# Reshaping an antibody interface with nucleoside 2-deoxyribosyltransferase

The starting design is an antibody Fv whose heavy chain (HC) and light chain (LC) sit along a glutamate-rich loop and adjoining helix of bacterial nucleoside 2-deoxyribosyltransferase. Every structure, gain, loss and tie here is computed rather than measured.

Target: MKKVFLGGTCNGSTWRDTLIKNLKIDYFKPCAEHWTTEMMEEEIKQRAECDFCLYVITPKMTGIYSIAEVVDDSNKRPGKTIFSYLTEDEGYVFSEHQLKSLEQTGKMIQENGAAFFKTLTETADYLNNH

Starting design: VH: QVQLVQSGAEVKKPGSSVKVSCKASGYSIDRLEISWVRQAPGQGLEYLGYIIPKKGKINYNEKFKGRVTITADKSTSTAYMELSSLRSEDTAVYYCARLLRQGDTIIGLDVWGQGTMVTVSS VL: DVVMTQSPLSLPVTLGQPASISCRSSQSLLNSDGNTLLNWFQQRPGQSPRRLIYKASRRFSGVPDRFSGSGSGTDFTLKISRVEAEDVGVYYCMQAIQLPWTFGQGTKLEIK

Here is the predicted structure of the unmutated complex.
């Protein structure tokens, strides 16, 4: 059974639960309240070993590192790499500038040969059929 | 599932007060940021005020100055609106709605409660 | 207070045909960050208002793509490209630029 690394926004977002509801493959959630060295090492291992690396960015994002990760992955492992962003999350929305930047990032990822989807439904369908 | 569930219908006499509750579920308690809006029978929508408990911010529509009190209880994820000195023209459905945010900016409303009918009659 | 004026107030439409609702504000809804703070809501008969559009043109998740919002400054439009039976109800615009937030009078969409 194939496995997907579920990267991207944490900060209490429930996007992973929404995705998993329709997901037919195994997954790894790299989110924890308290990180240990063992957890960080496991995250690195899972990111390297999973059949797919998905990065979903929502307006609840607190940092920008996942964006750097997905762009880097799209250059190194385009066949495994998937990017999506959500326009709303728990009554938060992105600014127009952020939306433009996220769309351009998605286009860059596609140009590198990786996948870019606008919805969790499309993302799940892709993961389930490949 | 994000939900705002309001208390039941009330019948009140002129001069009394009513307190309507709005319980939030299906999202983080930091998002207990609620606006109150009313709709008289067959009429449009009218803003009453909002509360952001985490920031200690409250706003009241000046039209209702001194009659509206909005509070929140984070431990139960519940916001309250109390309207005092009721008049017959206060007969309306009272709604709560979650604030829509872009960063620190309030840009509107998104999720609405089911409404609470308040009837003021002698 | 910012006055929000909708037209028409009553909009009978044939199923499958387009509908267009106008909303005009007494002052610009553009804030200092470059956002246009105009919301659209739908209220079906006997129901509470439901979110449709924020920032004049952004659809909320789950809103059918037959709904579109446009406009800037003081003049705004909500369009339904092909009216369906479920679209019956009253539509409200709301400004969020200045407290107190204010709503248009509503436009009642009916199937004729």
């Amino acid at each position: 059974m194939k496995k997907v690394f579920l990267g991207g926004t944490c900060n209490g977002s429930t996007w992973r639960d929404t995705l998993i509801k329709n997901l037919k493959i195994d997954y790894f959630k790299p989110c924890a309240e308290h990180w240990t060295t063992e957890m960080m090492e496991e995250e690195i291992k899972q990111r390297a070993e999973c059949d797919f690396c998905l990065y979903v960015i929502t307006p609840k994002m607190t940092g920008i590192y996942s964006i750097a990760e997905v762009v880097d992955d799209s250059n190194k492992r385009p066949g495994k790499t998937i990017f999506s962003y959500l326009t709303e999350d728990e009554g938060y929305v992105f600014s127009e500038h952020q939306l433009k930047s996220l769309e351009q990032t998605g286009k860059m990822i596609q140009e590198n040969g990786a996948a870019f989807f606008k919805t969790l439904t499309e993302t799940a369908d892709y993961l389930n059929n490949h | 599932q994000v939900q705002l569930v309001q208390s039941g219908a009330e019948v009140k006499k002129p001069g009394s007060s009513v307190k309507v509750s709005c319980k939030a579920s299906g999202y983080s308690i930091d998002r207990l940021e609620i606006s109150w809006v009313r709709q008289a029978p067959g009429q449009g929508l009218e803003y009453l005020g909002y509360i952001i408990p985490k920031k200690g911010k409250i706003n009241y529509n000046e039209k209702f100055k001194g009659r509206v009190t909005i509070t929140a209880d984070k431990s139960t994820s519940t916001a309250y609106m109390e309207l005092s000195s009721l008049r017959s023209e206060d007969t309306a459905v009272y709604y709560c709605a979650r604030l829509l945010r872009q960063g620190d900016t309030i840009i509107g409303l998104d999720v609405w409660g089911q409404g609470t009918m308040v009837t003021v009659s002698s | 207070d910012v006055v929000m004026t909708q037209s028409p107030l009553s909009l009978p439409v044939t199923l499958g045909q387009p509908a267009s609702i106008s909303c005009r504000s007494s002052q610009s809804l553009l804030n200092s960050d470059g956002n246009t703070l105009l919301n659209w809501f739908q209220q079906r008969p006997g129901q509470s208002p439901r979110r449709l559009i924020y920032k004049a043109s952004r659809r909320f998740s789950g809103v059918p793509d037959r709904f579109s919002g446009s406009g800037s400054g003081t003049d705004f439009t909500l369009k339904i490209s092909r009216v369906e039976a479920e679209d019956v109800g009253v539509y409200y615009c709301m400004q969020a630029i200045q407290l107190p937030w204010t709503f248009g009078q509503g436009t009642k969409l009916e199937i004729k």

Numbering runs sequentially along each chain. Binder residues are marked HC or LC; unmarked residues are the target's.

At the centre, HC Arg101 in CDR-H3 pairs its backbone with those of Gly91 and Val93. CDR-H1 meets Glu90, while LC Lys55 and LC Arg58 in CDR-L2 form salt bridges with Glu96. Each candidate modifies the parent, the best design so far, and replaces it only by improving on it.

## HC Pro53Ala and HC Gln102Ser

Problem: Say whether these substitutions hurt or help predicted binding.

Solution: They hurt. HC 102 trades packing along Val93, Phe94 and Ser95 for hydrogen bonds to the target backbone. HC 53 in CDR-H2 makes no stable contact either way, so the lost packing may be responsible.

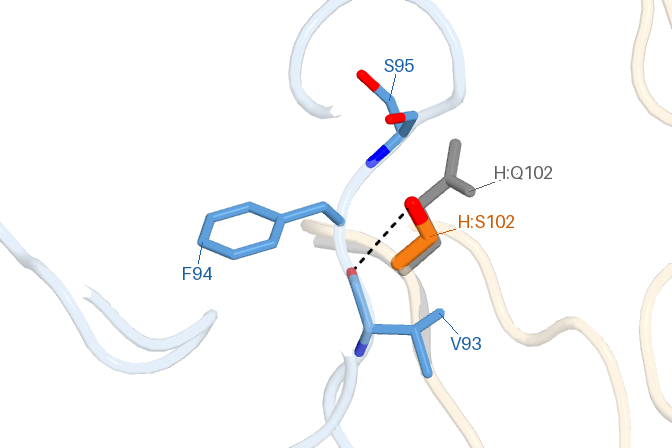
HC Gln102Ser beside Val93, Phe94 and Ser95, with the old side chain gray, the new one orange and target residues blue. Dashes in these pictures mark polar contacts in a single prediction; the text counts only contacts that most of the models share.

## HC Tyr27Asn and LC Ser61Asn

Problem: Is this candidate predicted to be a poorer binder than the parent?

Solution: No, a better one, and it becomes the parent. HC 27 leaves Glu90 and grazes Thr14, while LC 61 keeps its packing and backbone hydrogen bond with Glu88. These contacts do not explain the gain.

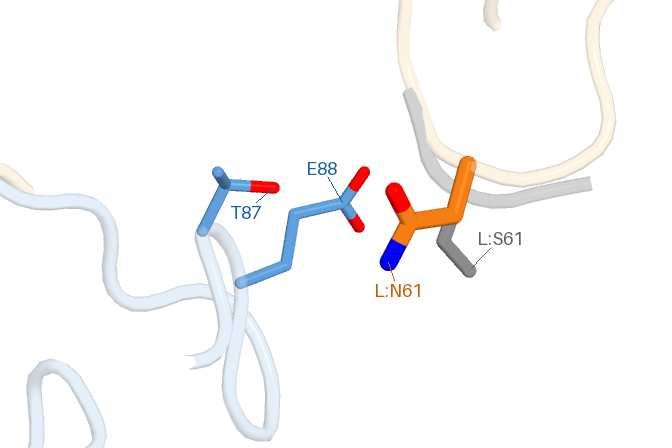
LC Ser61Asn beside Thr87 and Glu88.

## HC Asp110Tyr and LC Asn35Asp

Problem: Describe the resulting change in predicted affinity.

Solution: It rises, and both substitutions carry forward. In CDR-H3, tyrosine removes a negative charge near Glu88 and rests against Glu90 and Gly91. That plausibly outweighs placing LC Asp35, in CDR-L1, near the like-charged Glu96 and losing LC Arg51's salt bridge with Glu88.

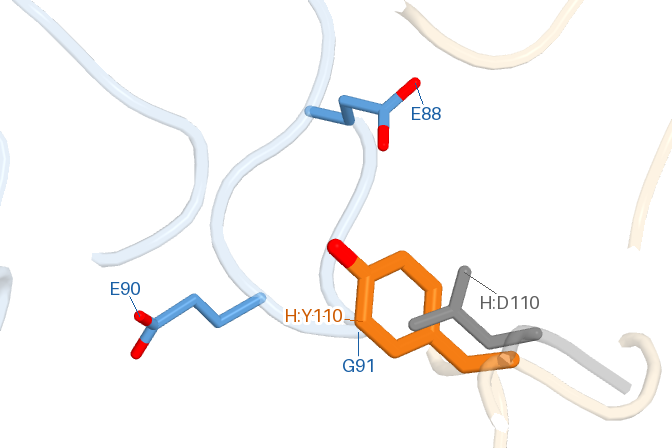
HC Asp110Tyr beside Glu88, Glu90 and Gly91.

## HC Leu99Ser and HC Ile107Gln

Problem: Is this pair tolerated without loss of predicted affinity?

Solution: No, some is lost. Before and after, these positions only brush Gly91 and Val93, respectively. The contacts offer no explanation, though the hydrophobic originals may support CDR-H3's shape.

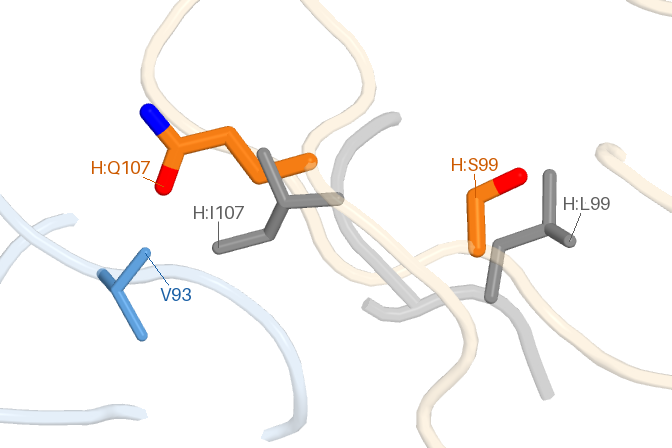
HC Leu99Ser and HC Ile107Gln with Val93.

## HC Gln102Ser and LC Asn61Ser

Problem: Does this pair hurt or help modelled binding?

Solution: It hurts. HC Ser102 bonds to the Val93 and Ser95 backbones but stops packing against Phe94 and Ser95. LC 61 keeps its Glu88 contacts, again suggesting that glutamine's reach matters.

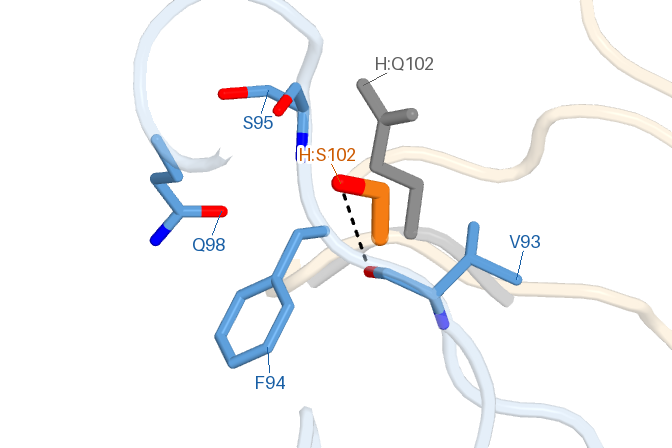
HC Gln102Ser beside Val93, Phe94, Ser95 and Gln98.

## LC Phe60Val and LC Asn61Tyr

Problem: Is this candidate expected to bind more poorly than the parent?

Solution: Yes, more poorly. LC 61 loses its backbone hydrogen bond and packing with Glu88, perhaps because tyrosine is too bulky. LC 60 still only skims Glu88, and the return of LC Arg51's salt bridge does not compensate.

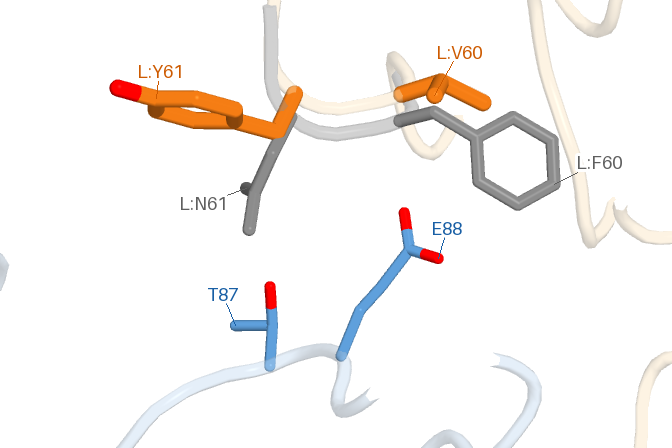
LC Asn61Tyr and LC Phe60Val beside Thr87 and Glu88.

## HC Leu100Tyr and HC Arg101Trp

Problem: How does predicted affinity change?

Solution: It falls. The aromatics keep the existing packing against Gly91 and Tyr92, and the backbone pairing survives. Elsewhere, HC Asp30 loses Tyr92 while HC Arg31 gains it, leaving no clear cause.

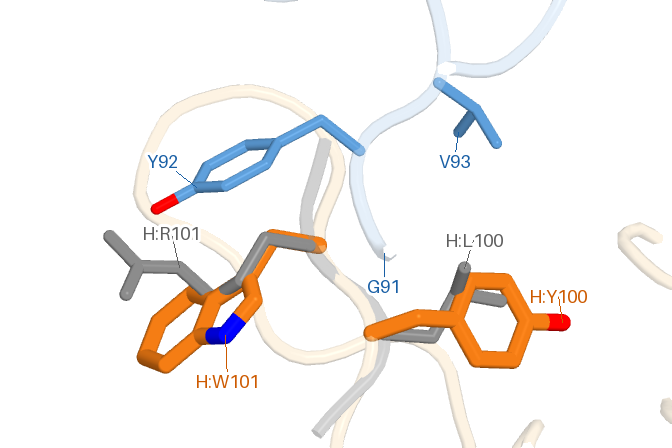
HC Arg101Trp and HC Leu100Tyr beside Gly91, Tyr92 and Val93.

## HC Arg98His and LC Phe60Arg

Problem: Are these substitutions tolerated without loss of computed affinity?

Solution: No, it drops. The shorter histidine loses HC Arg98's hydrogen bond to the Glu90 backbone. LC Arg60 gains a salt bridge with Glu88, apparently too little to compensate.

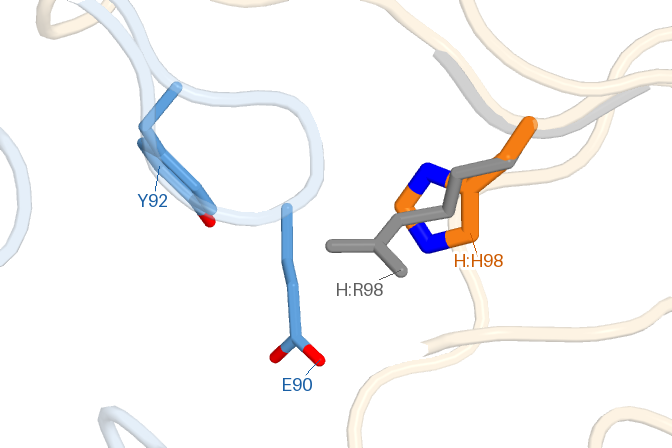
HC Arg98His with Glu90 and Tyr92.

## HC Tyr110Asp and LC Arg58Leu

Problem: Say whether this pair hurts or helps predicted binding.

Solution: It hurts greatly. HC Asp110 bonds to the Gly91 backbone but gives up the ring's packing and brings negative charge near Glu88. LC Leu58 loses the Glu96 salt bridge. Both changes probably suit this acidic surface poorly.

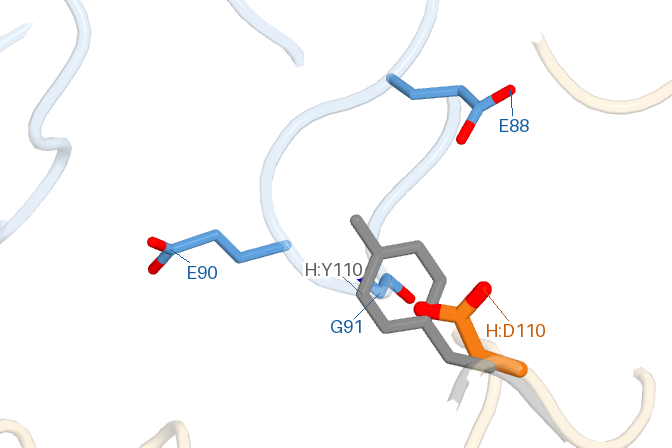
HC Tyr110Asp beside Glu88, Glu90 and Gly91.

## HC Ser28Asp and HC Arg101Asn

Problem: Is this candidate a poorer predicted binder than the parent?

Solution: No, about equivalent, so the parent stays. HC Asp28 gains a salt bridge with Lys60 and packing against Glu90, possibly offset by repulsion from Asp89. HC Asn101 preserves the backbone pairing and Tyr92 packing, suggesting that arginine is dispensable there.

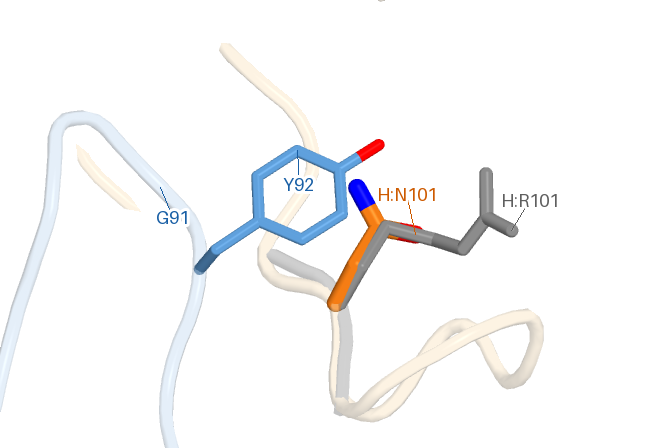
HC Arg101Asn beside Gly91 and Tyr92.

## HC Arg101Ile and LC Lys55His

Problem: Describe what happens to modelled affinity.

Solution: It rises, giving a new parent. HC Ile101 keeps the backbone pairing and Tyr92 packing. LC 55 exchanges its Glu96 salt bridge and Phe94 backbone bond for packing against Ser95 and Glu96, plus a hydrogen bond to Glu96. LC Asp35 also engages both residues, so a closer fit here may explain the gain.

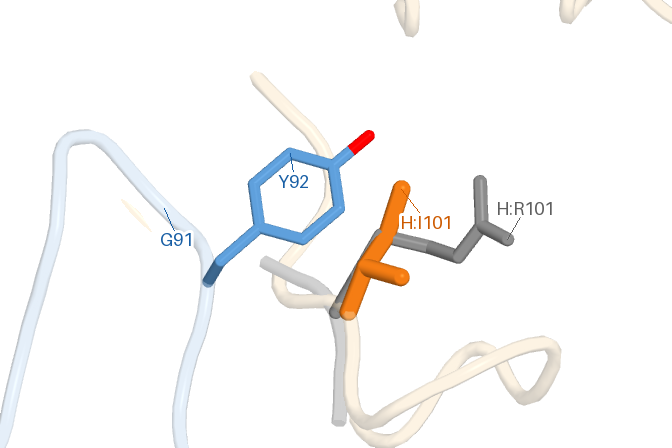
HC Arg101Ile beside Gly91 and Tyr92.

## LC Asp35Tyr and LC His55Leu

Problem: Is this pair tolerated with predicted affinity intact?

Solution: No, much is lost. LC Leu55 makes no lasting target contact, and LC Tyr35 keeps only the bond to the Glu96 backbone. Ser95 and Glu96 seem to prefer compact polar partners at these positions.

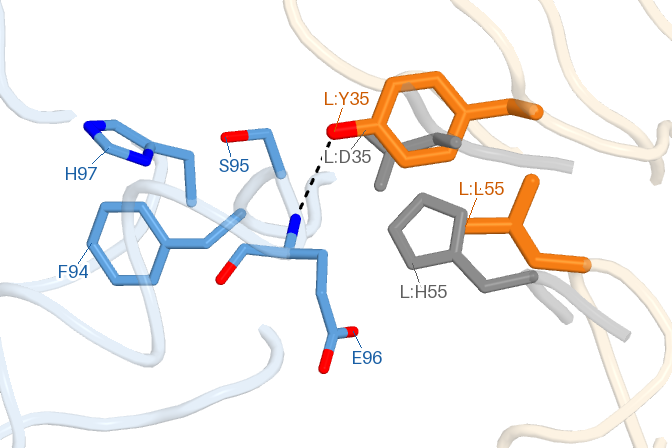
LC Asp35Tyr and LC His55Leu with Phe94, Ser95, Glu96 and His97.

## HC Tyr110Asp and LC Asp35Asn

Problem: Do these reversions hurt or help computed binding?

Solution: They hurt badly. HC 110 loses its packing and the Glu88 hydrogen bond it makes in this parent, and again sets acid near acid. LC Asn35 keeps its bond to the Glu96 backbone but no longer packs against that residue.

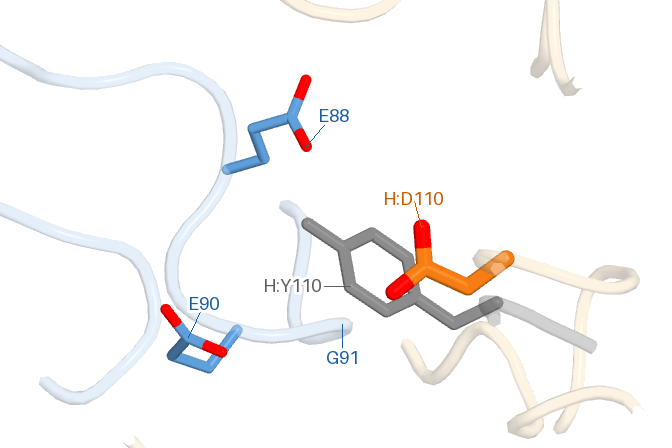
HC Tyr110Asp beside Glu88, Glu90 and Gly91.

## LC Arg58Tyr and LC Phe60Asn

Problem: Is this candidate predicted to be a poorer binder than the parent?

Solution: Yes, far poorer. LC Tyr58 still lies against Glu96 and Leu99 but cannot form the salt bridge. Glu88 loses its packing with LC 60 and its backbone bond from LC Asn61, so both ends of the site probably loosen.

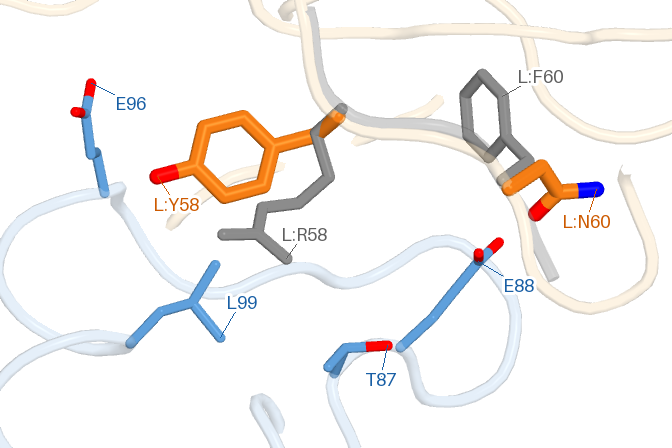
LC Arg58Tyr and LC Phe60Asn with Thr87, Glu88, Glu96 and Leu99.

## HC Gln102Ser and HC Tyr110Leu

Problem: How does predicted affinity respond?

Solution: It falls steeply. Serine again trades Phe94 and Ser95 packing for bonds to the backbone. HC Leu110 loses Glu88 and Glu90 and scarcely reaches Gly91, suggesting that hydrophobicity alone cannot replace tyrosine.

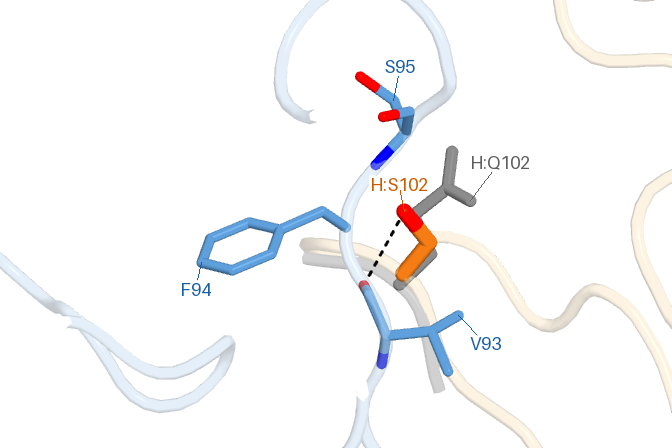
HC Gln102Ser beside Val93, Phe94 and Ser95.

## HC Arg31Gln and HC Tyr110Arg

Problem: Are these substitutions tolerated without loss of modelled affinity?

Solution: No, the loss is large. HC 31 loses its hydrogen bond to Tyr92, as does HC Glu33. HC Arg110 retains only the Gly91 packing, so opposite charge does not appear to guarantee a fit beside the glutamates.

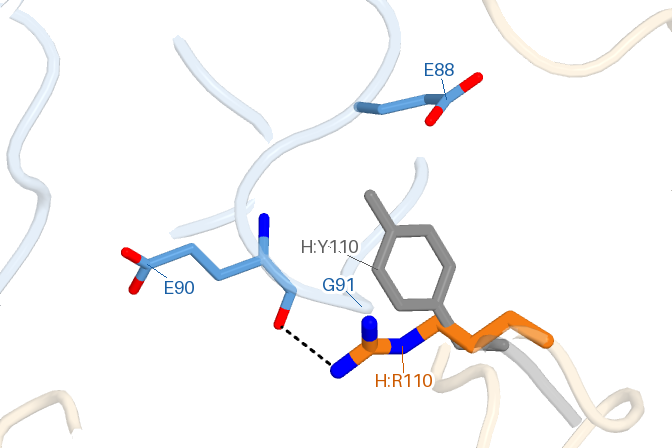
HC Tyr110Arg beside Glu88, Glu90 and Gly91.

## HC Gln102Val and LC Asp35Tyr

Problem: Say whether this pair hurts or helps predicted binding.

Solution: It hurts severely. HC Val102 contacts Val93 and Ser95 but misses Phe94. LC Tyr35 lets go of Glu96, and LC His55 loses its hydrogen bond there. Either substitution could be responsible.

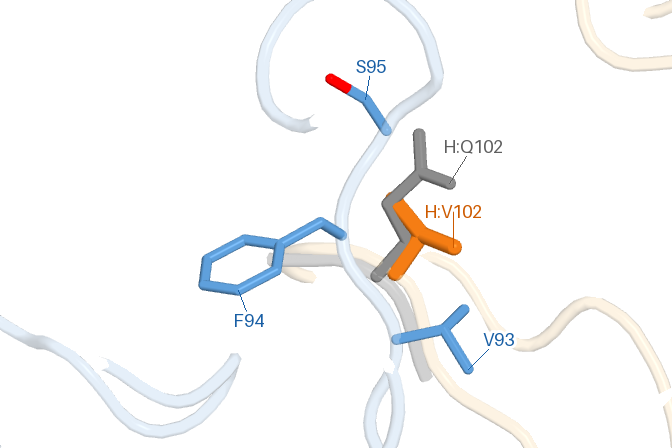
HC Gln102Val beside Val93, Phe94 and Ser95.

## The design and its target

The best design carries HC Tyr27Asn, HC Arg101Ile, HC Asp110Tyr, LC Asn35Asp, LC Lys55His and LC Ser61Asn. It is predicted to bind far better than the start, with a confidently modelled interface.

Final design: VH: QVQLVQSGAEVKKPGSSVKVSCKASGNSIDRLEISWVRQAPGQGLEYLGYIIPKKGKINYNEKFKGRVTITADKSTSTAYMELSSLRSEDTAVYYCARLLIQGDTIIGLYVWGQGTMVTVSS VL: DVVMTQSPLSLPVTLGQPASISCRSSQSLLNSDGDTLLNWFQQRPGQSPRRLIYHASRRFNGVPDRFSGSGSGTDFTLKISRVEAEDVGVYYCMQAIQLPWTFGQGTKLEIK

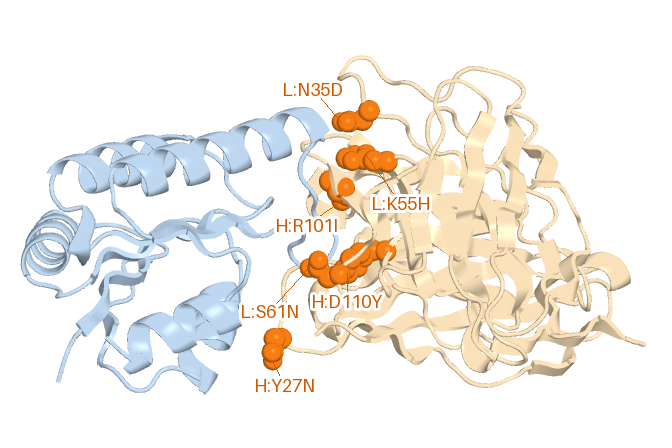
The final complex, with the target pale blue, the binder pale orange and side chains that differ from the start as orange spheres.

Because substitutions come in pairs, individual preferences are inferences. The predictions favor backbone pairing from HC 101 to Gly91 and Val93, where isoleucine, arginine and asparagine all appear workable. Around it, they favor HC Leu100 against Gly91, HC Gln102 reaching Phe94, HC Arg98 bonding to the Glu90 backbone and HC Arg31 bonding to Tyr92. HC Tyr110 offers both a ring for packing and a hydrogen bond to Glu88, and every candidate replacing it fares far worse.

On the light chain, they favor polar LC Asp35 and LC His55 with positive LC Arg58 around Glu96, and LC Phe60 and LC Asn61 against Glu88. They disfavor an acid at HC 110, shorter side chains at HC 98 or HC 102, tyrosine at LC 35 or LC 61, leucine at LC 55, and removing the charge at LC 58.